Sequence variants of a nanobody modelled against a FlgN family protein

The target was a FlgN family protein, with the sequence: MNNLLTTLDKMQEVLSSLREVMNEEQQQLASGLINGNLLQRITEDKSALLSTLNYLDEMRRTTEQSVGTQAPYRGNSDMARRWTAIQKHTCQLRDANTHNGLLLQQQMRFTNDALSVLKPHQTQAFYGPDGLGKGQSTLSRKG

The starting nanobody (VHH), numbered sequentially along its chain, was: QVQLQESGGGLVQAGGSLRLSCAASGNISSFRIMGWYRQAPGKEREFVAAIFNDGLTLYADSVKGRFTISRDNAKNTVYLQMNSLKPEDTAVYYCASLSNGYWGQGTQVTVSS

Predicted starting complex, target first:
């Protein structure tokens, strides 16, 4: 029980950090200027946070099996509240990532020639239509 | 601005050990999530290990049991002890503060067979 609560709290810490990175990304994209070095750094940050979240989620699922419970943790208000917050934050991040992906696509139309050289090096793979493109998702079945 | 500096990389034979260090210029207690990541030529950067400020650790399956992450808050340093090294561990290893988005410049680890 305490290990599961701790895991849920760590997932919220990672989601909070990911939200901060997504807010920074949105601010930069809204400025109307593409900074390739900053976008690469943001991409690395998002990828690292998503892989950490994947490993925490795997730990959560393993702990659930060990103690005989499962999300949404009905009957345990402390865990249920944490799970609800995690789901809410995940949905907000998905929406933010989709929004930022659309902003980037508009910026790339204006600088198409310069960015076309970079396409094979992951720019489109990181900012697919849903903002969490399947080719770069660390929430995939790896973890 | 916070700076992270990795050290301890090098060339080692398979089965050997290395200890990587990541020194931070600021107070590490504000870095609630610290981690090690690696990138081999032609591959994407991948997760190796992470440590939270309360001591919880996470490991990638490929390194579990061989690598140990630790932190020394008094020295503002995070360590990665790498034992039983394999050629597939060859990569540039990066230290990161995930709560703040700071990254080191990386240190090369090369494991020869």
């Amino acid at each position: 029980m305490n290990n599961l609560l701790t895991t849920l709290d760590k997932m919220q810490e990672v989601l909070s950090s990911l939200r901060e990175v997504m807010n920074e990304e949105q601010q930069q994209l809204a400025s109307g200027l593409i900074n390739g070095n900053l976008l690469q750094r943001i991409t690395e940050d998002k990828s690292a946070l998503l892989s950490t979240l994947n490993y925490l989620d795997e730990m959560r699922r393993t702990t659930e099996q060990s103690v005989g419970t499962q999300a949404p943790y009905r009957g345990n208000s402390d865990m249920a509240r944490r799970w609800t917050a995690i789901q809410k934050h995940t949905c907000q991040l998905r929406d933010a990532n989709t929004h930022n992906g659309l902003l980037l696509q508009q910026q790339m139309r204006f600088t198409n020639d310069a960015l076309s050289v970079l396409k094979p090096h992951q720019t489109q793979a990181f900012y697919g239509p849903d903002g969490l493109g399947k080719g770069q998702s660390t929430l995939s079945r790896k973890g | 601005q916070v700076q992270l500096q990795e050290s301890g990389g090098g060339l080692v034979q398979a089965g050997g050990s290395l200890r990587l260090s990541c020194a931070a210029s600021g107070n590490i207690s504000s870095f609630r999530i610290m981690g090690w990541y690696r990138q081999a030529p032609g591959k994407e950067r991948e997760f190796v290990a992470a440590i939270f400020n309360d001591g919880l650790t996470l490991y990638a399956d490929s390194v579990k049991g061989r690598f140990t992450i630790s932190r020394d808050n008094a020295k503002n340093t995070v360590y990665l002890q790498m034992n039983s090294l394999k050629p597939e561990d060859t990569a540039v290893y990066y230290c990161a503060s995930l709560s703040n988005g700071y990254w080191g410049q990386g240190t090369q680890v090369t494991v020869s067979s």

All structures were computed, and the effect of each replacement was inferred from those predictions rather than measured.

The variant L56→S + L98→M was predicted to be severely damaging. In the starting design, binder L56 in CDR2 had rested against target K10, and L98 in CDR3 against target T52. The variant could not be placed reliably, so its contacts were unknown. Serine offers little nonpolar surface and methionine is more flexible than leucine, but neither could be singled out.

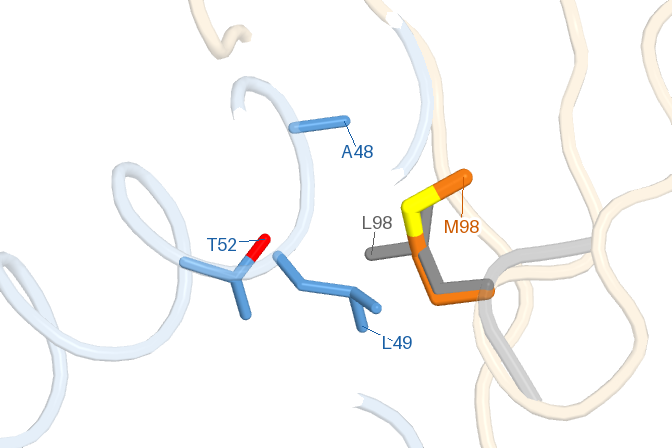
L98→M near target A48, L49 and T52, with the old side chain in gray, the new one in orange and target residues in blue. The close-ups each come from a single predicted structure, whose polar contacts are dashed; the text follows the consensus of the predictions, so the two can differ.

D54→W + L98→Y was computed to be highly unfavorable. Binder D54 in CDR2 had formed a salt bridge with target K10, which tryptophan cannot make, and tyrosine added bulk where L98 had met target T52. Lost charge pairing or crowding may have been responsible, although no dependable complex was obtained.

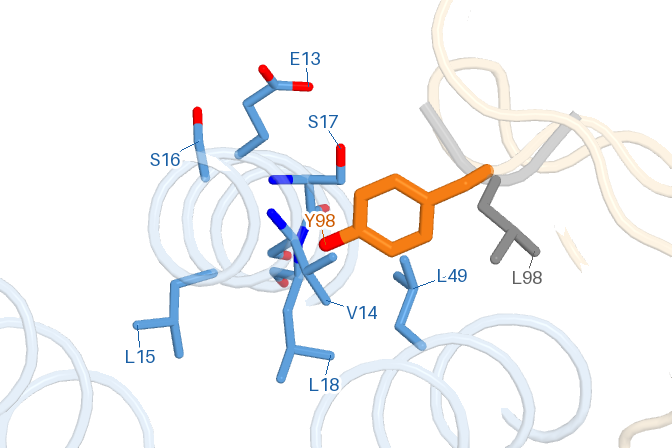
L98→Y near target E13 to L18 and L49, with the variant overlaid on the parent's pose.

For S99→Y, the predicted effect was negative. The CDR3 serine had only grazed target S17 and E20, whereas tyrosine packed against S17. The added contact did not explain the decline, though a large ring may suit this polar patch poorly.

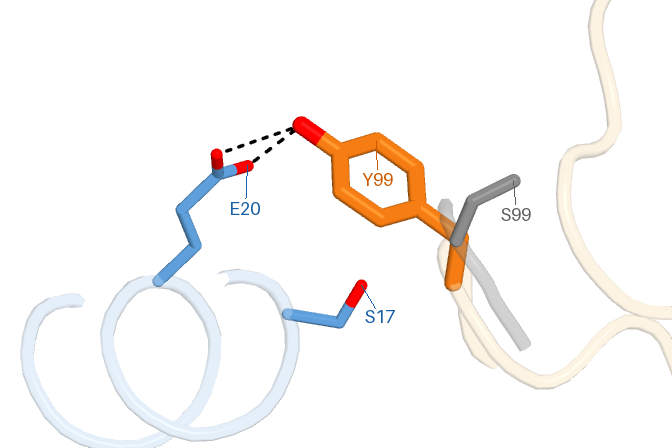
S99→Y beside target S17 and E20.

L56→F + Y59→R was predicted to boost binding. Where binder L56 had reached only target K10, phenylalanine spread across target T6, K10, L56 and M59, although binder F52 lost contact with target L56. Position 59, also in CDR2, barely reached target Y55 with either side chain. A ring covering nonpolar surface and the aliphatic part of the lysine was the more plausible source of the gain, but the replacements were not separated. This variant became the parent.

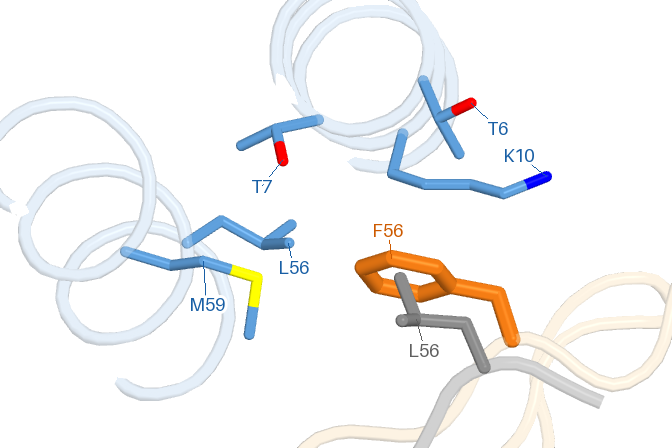
L56→F among target T6, T7, K10, L56 and M59.

Predicted affinity was lower with L58→I + L98→V. At binder position 58 in CDR2, isoleucine retained target L56 and M59 but exchanged Y55 for T52. At position 98, valine retained target L49 and shifted from T52 to A48. Binder I33 also lost contact with target E13. Both replacements preserved hydrophobicity, suggesting that shape mattered, but the cost could not be assigned to either.

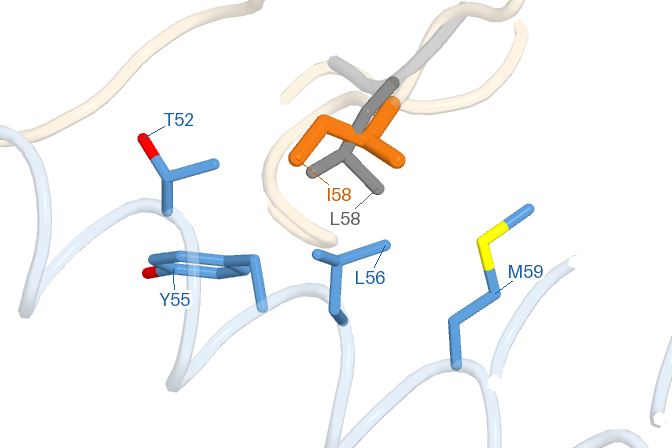
L58→I beside target T52, Y55, L56 and M59.

I33→F + L58→V was predicted to be advantageous. In CDR1, I33 had contacted target E13 and V14, while phenylalanine lay against V14, S17 and L49. The smaller binder V58 preserved leucine's contacts with target Y55, L56 and M59. Binder R32 gained a hydrogen bond to target S17 and a salt bridge with E20, and binder F56 gained target T7 while losing target L56. The ring may have filled the space between the target helices better, although the benefit was established only for the pair. Both replacements were carried forward.

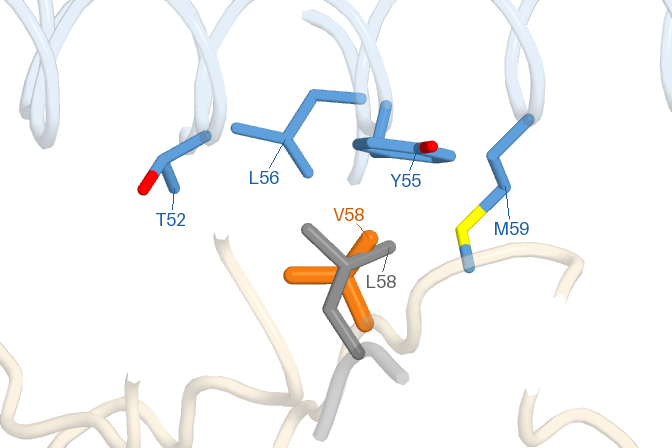
L58→V beside target T52, Y55, L56 and M59.

The predicted effect of F33→S + F56→N was strongly negative. The parent's F33 had covered target V14, S17 and L49, and its F56 had covered target T6, T7, K10 and M59. Small polar side chains would leave much of that surface exposed, a likely reason that the variant had no well-defined placement.

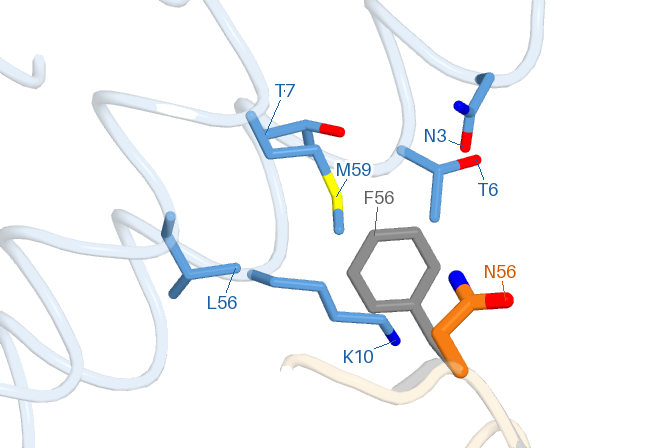
F56→N near target N3, T6, T7, K10, L56 and M59, with the variant superimposed on the parent's pose.

F52→P + S99→A was predicted to diminish binding sharply. Binder F52 in CDR2 had packed against target K10, E13 and V14, whereas S99 lay only loosely near target S17 and E20. Proline removes the aromatic surface and constrains the backbone, making it the likelier cause, but the modelled complex was too uncertain to confirm this.

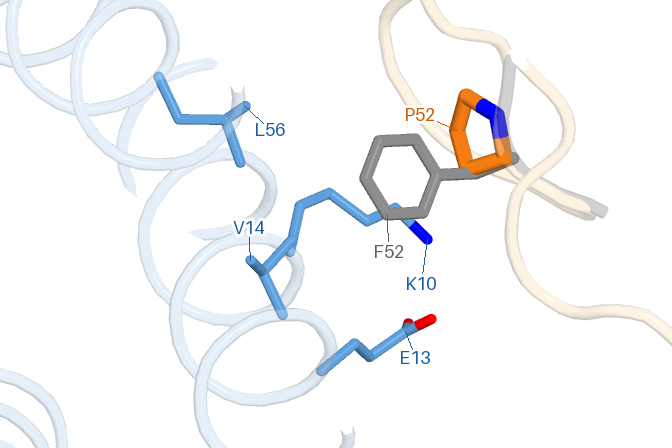
F52→P near target K10, E13, V14 and L56, with the variant overlaid on the parent's pose.

The single replacement F52→Y was computed to be unfavorable. Tyrosine still packed against target K10 and E13 and added a hydrogen bond to the K10 backbone, but lost V14. Binder F33 also lost target S17, while binder F56 regained target L56. The new bond apparently did not compensate for bringing a hydroxyl into a site suited to nonpolar packing.

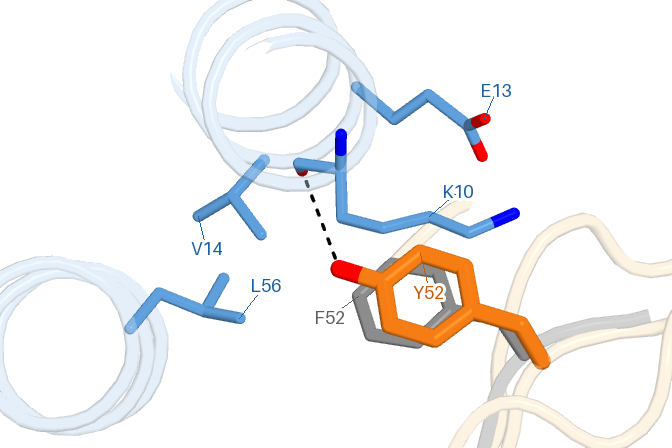
F52→Y beside target K10, E13, V14 and L56.

With F56→W + S99→H, predicted affinity fell. Tryptophan kept the phenylalanine's contacts with target T6, T7, K10 and M59 and added target L56. Histidine formed a hydrogen bond to target E20, which serine had scarcely reached. Binder R32 gained target E13, but binder V58 lost target M59. The larger ring may have disturbed its neighbor's packing, though the contacts gave no clear explanation.

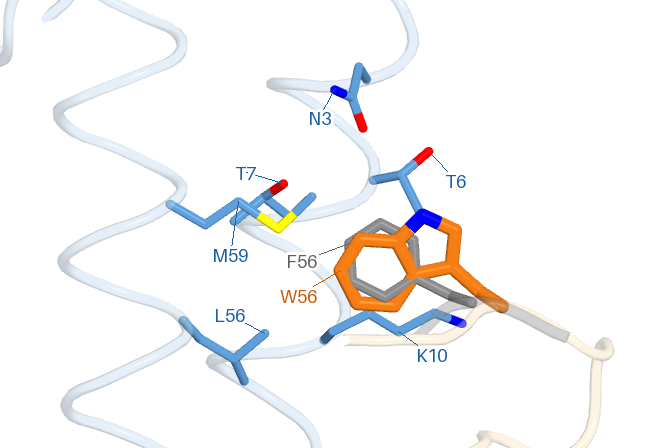
F56→W among target N3, T6, T7, K10, L56 and M59.

F33→R + F52→G was predicted to be very damaging. Both parental rings had contacted target V14, with F33 extending to S17 and L49, and F52 to K10 and E13. No credible arrangement of the complex emerged. Introducing a charge at one position and deleting the side chain at the other probably dismantled their shared hydrophobic patch.

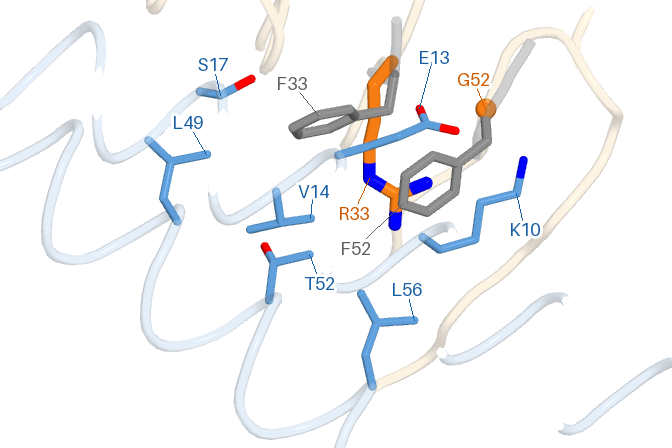
F33→R + F52→G near target K10, E13, V14, S17, L49, T52 and L56, with the variant placed on the parent's pose.

R32→K + V58→Y gave a much lower predicted affinity. Despite keeping the charge, lysine lost the CDR1 arginine's bonds to target S17 and E20 and only brushed E13 and S16. Tyrosine retained valine's contacts with target Y55, L56 and M59 and extended to K10, while binder F52 lost target V14 and binder F56 lost target T7. Crowding of the CDR2 rings by tyrosine was a possible cause, which could not be separated from the loss of the polar bonds.

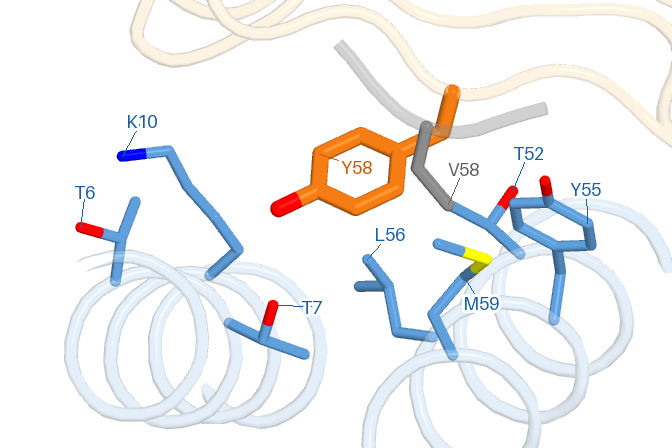
V58→Y among target T6, T7, K10, T52, Y55, L56 and M59.

The effect of F52→Y + S99→N was predicted to be negative. Tyrosine again gained a hydrogen bond to the backbone of target K10 and gave up V14. Asparagine, like serine, made only marginal contact with target S17 and E20. The result resembled that of F52→Y alone, with no sign of rescue from position 99.

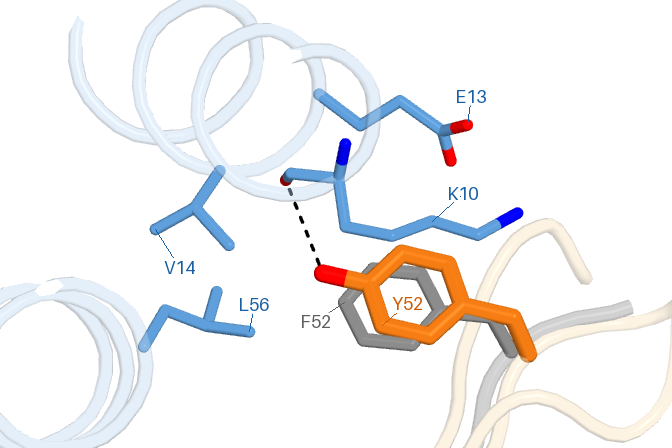
F52→Y next to target K10, E13, V14 and L56.

L98→P was computed to be favorable. Leucine had packed against target L49 and T52, whereas proline sat against A48 and L49. Binder F33 moved from target S17 to T52, binder F52 recovered target L56, and binder S99 formed a hydrogen bond to target S17. Valine had reached the same target residues as proline in a less favorable paired variant, so the benefit may have come from proline restraining CDR3 and letting its neighbors settle. This variant became the parent.

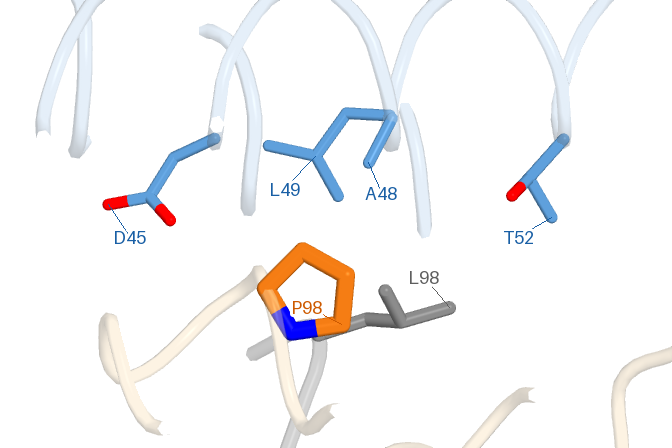
L98→P beside target D45, A48, L49 and T52.

F56→I was predicted to diminish binding. Isoleucine kept target T6 and K10 but lost the phenylalanine's contacts with T7 and M59. Hydrophobicity alone therefore seemed insufficient at this binder position, where a flat ring could span both target helices.

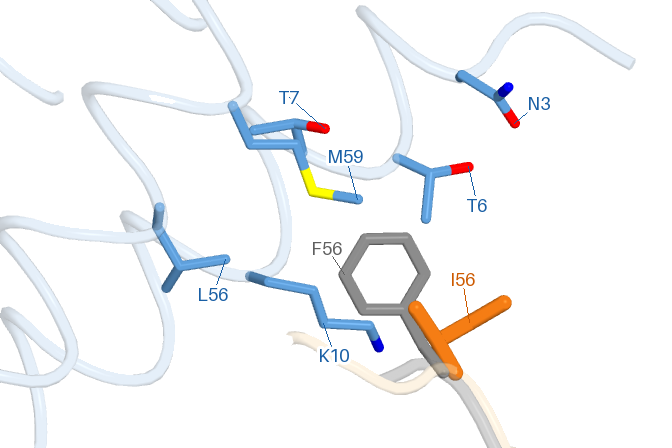
F56→I among target N3, T6, T7, K10, L56 and M59.

R32→V + T57→V was predicted to be tolerated, with essentially no change, and the parent was retained. Binder R32 had packed against target E13 and bonded to S17 and E20, while valine only skimmed E13 and S17. Position 57 in CDR2 remained on the fringe of target M59. Unless the replacements offset each other, the arginine's bonds contributed little, perhaps because water competes for exposed polar groups. This also pointed toward V58→Y as the main liability in the earlier R32→K variant.

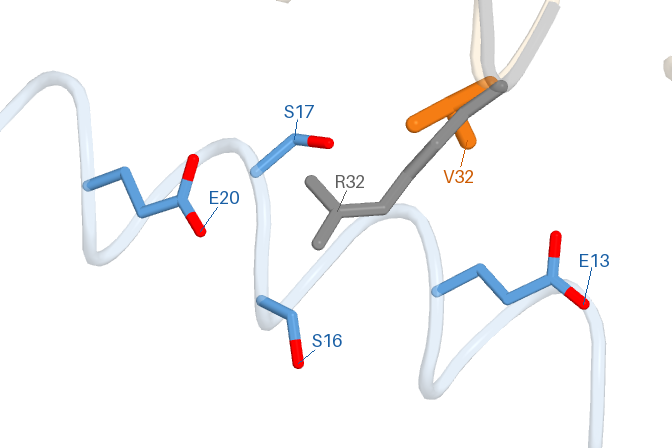
R32→V near target E13, S16, S17 and E20.

R32→Y + F56→Y had a negative predicted effect. Binder Y32 lost the arginine's bonds to target S17 and E20 and lay only loosely against E13 and S17. Binder Y56 kept target T6, T7, K10 and M59, added target L56 and formed a hydrogen bond to T7. Because valine had been tolerated at position 32, the lost bonds were an unconvincing explanation, and the contacts did not reveal which tyrosine was at fault.

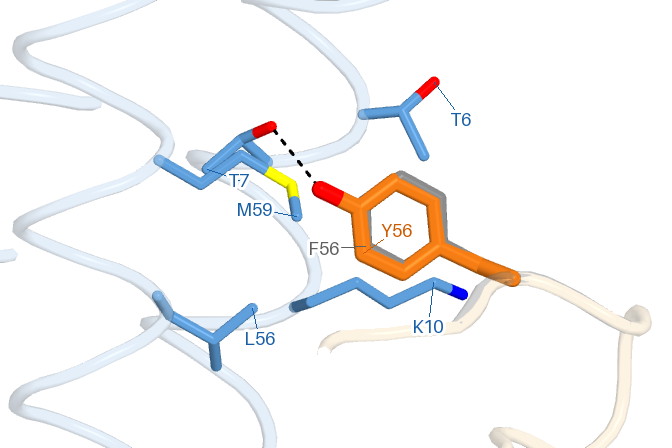
F56→Y among target T6, T7, K10, L56 and M59, with the parent overlaid on the variant's pose.

The best design overall carried I33→F + L56→F + L58→V + Y59→R + L98→P. Its interface was modelled with confidence, and its predicted affinity was far higher than that of the starting nanobody.

Its sequence was: QVQLQESGGGLVQAGGSLRLSCAASGNISSFRFMGWYRQAPGKEREFVAAIFNDGFTVRADSVKGRFTISRDNAKNTVYLQMNSLKPEDTAVYYCASPSNGYWGQGTQVTVSS

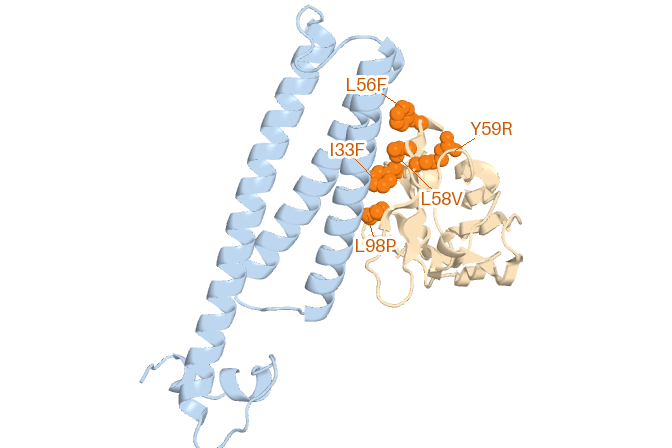
The final complex, with the target in pale blue, the binder in pale orange and side chains that differ from the start as orange spheres.

The predictions favored a binder that covered the target's helical face with closely fitted nonpolar side chains. Phenylalanine was preferred at binder position 33 against target V14, L49 and T52, at position 52 against K10, V14 and L56, and at position 56 against T6, T7, K10 and M59. Compact residues suited the adjoining sites, with valine at binder position 58 against target Y55, L56 and M59, and proline at 98 against A48 and L49. Support for F33 and V58 came only from paired replacements.

At the polar margins, the favored design kept binder D54 paired with target K10 and a small S99 bonded to target S17, while the R32 salt bridge to target E20 appeared dispensable. Binder framework residues Y37, F47, A60 and W103 contacted the target helix running from D45 to Y55 but were never varied, nor was binder D61, which lay near the like-charged target E58. The predictions argued against small, polar or charged substitutes for the phenylalanines, against bulky rings at binder positions 58, 98 and 99, and against trading nonpolar fit for an extra hydrogen bond.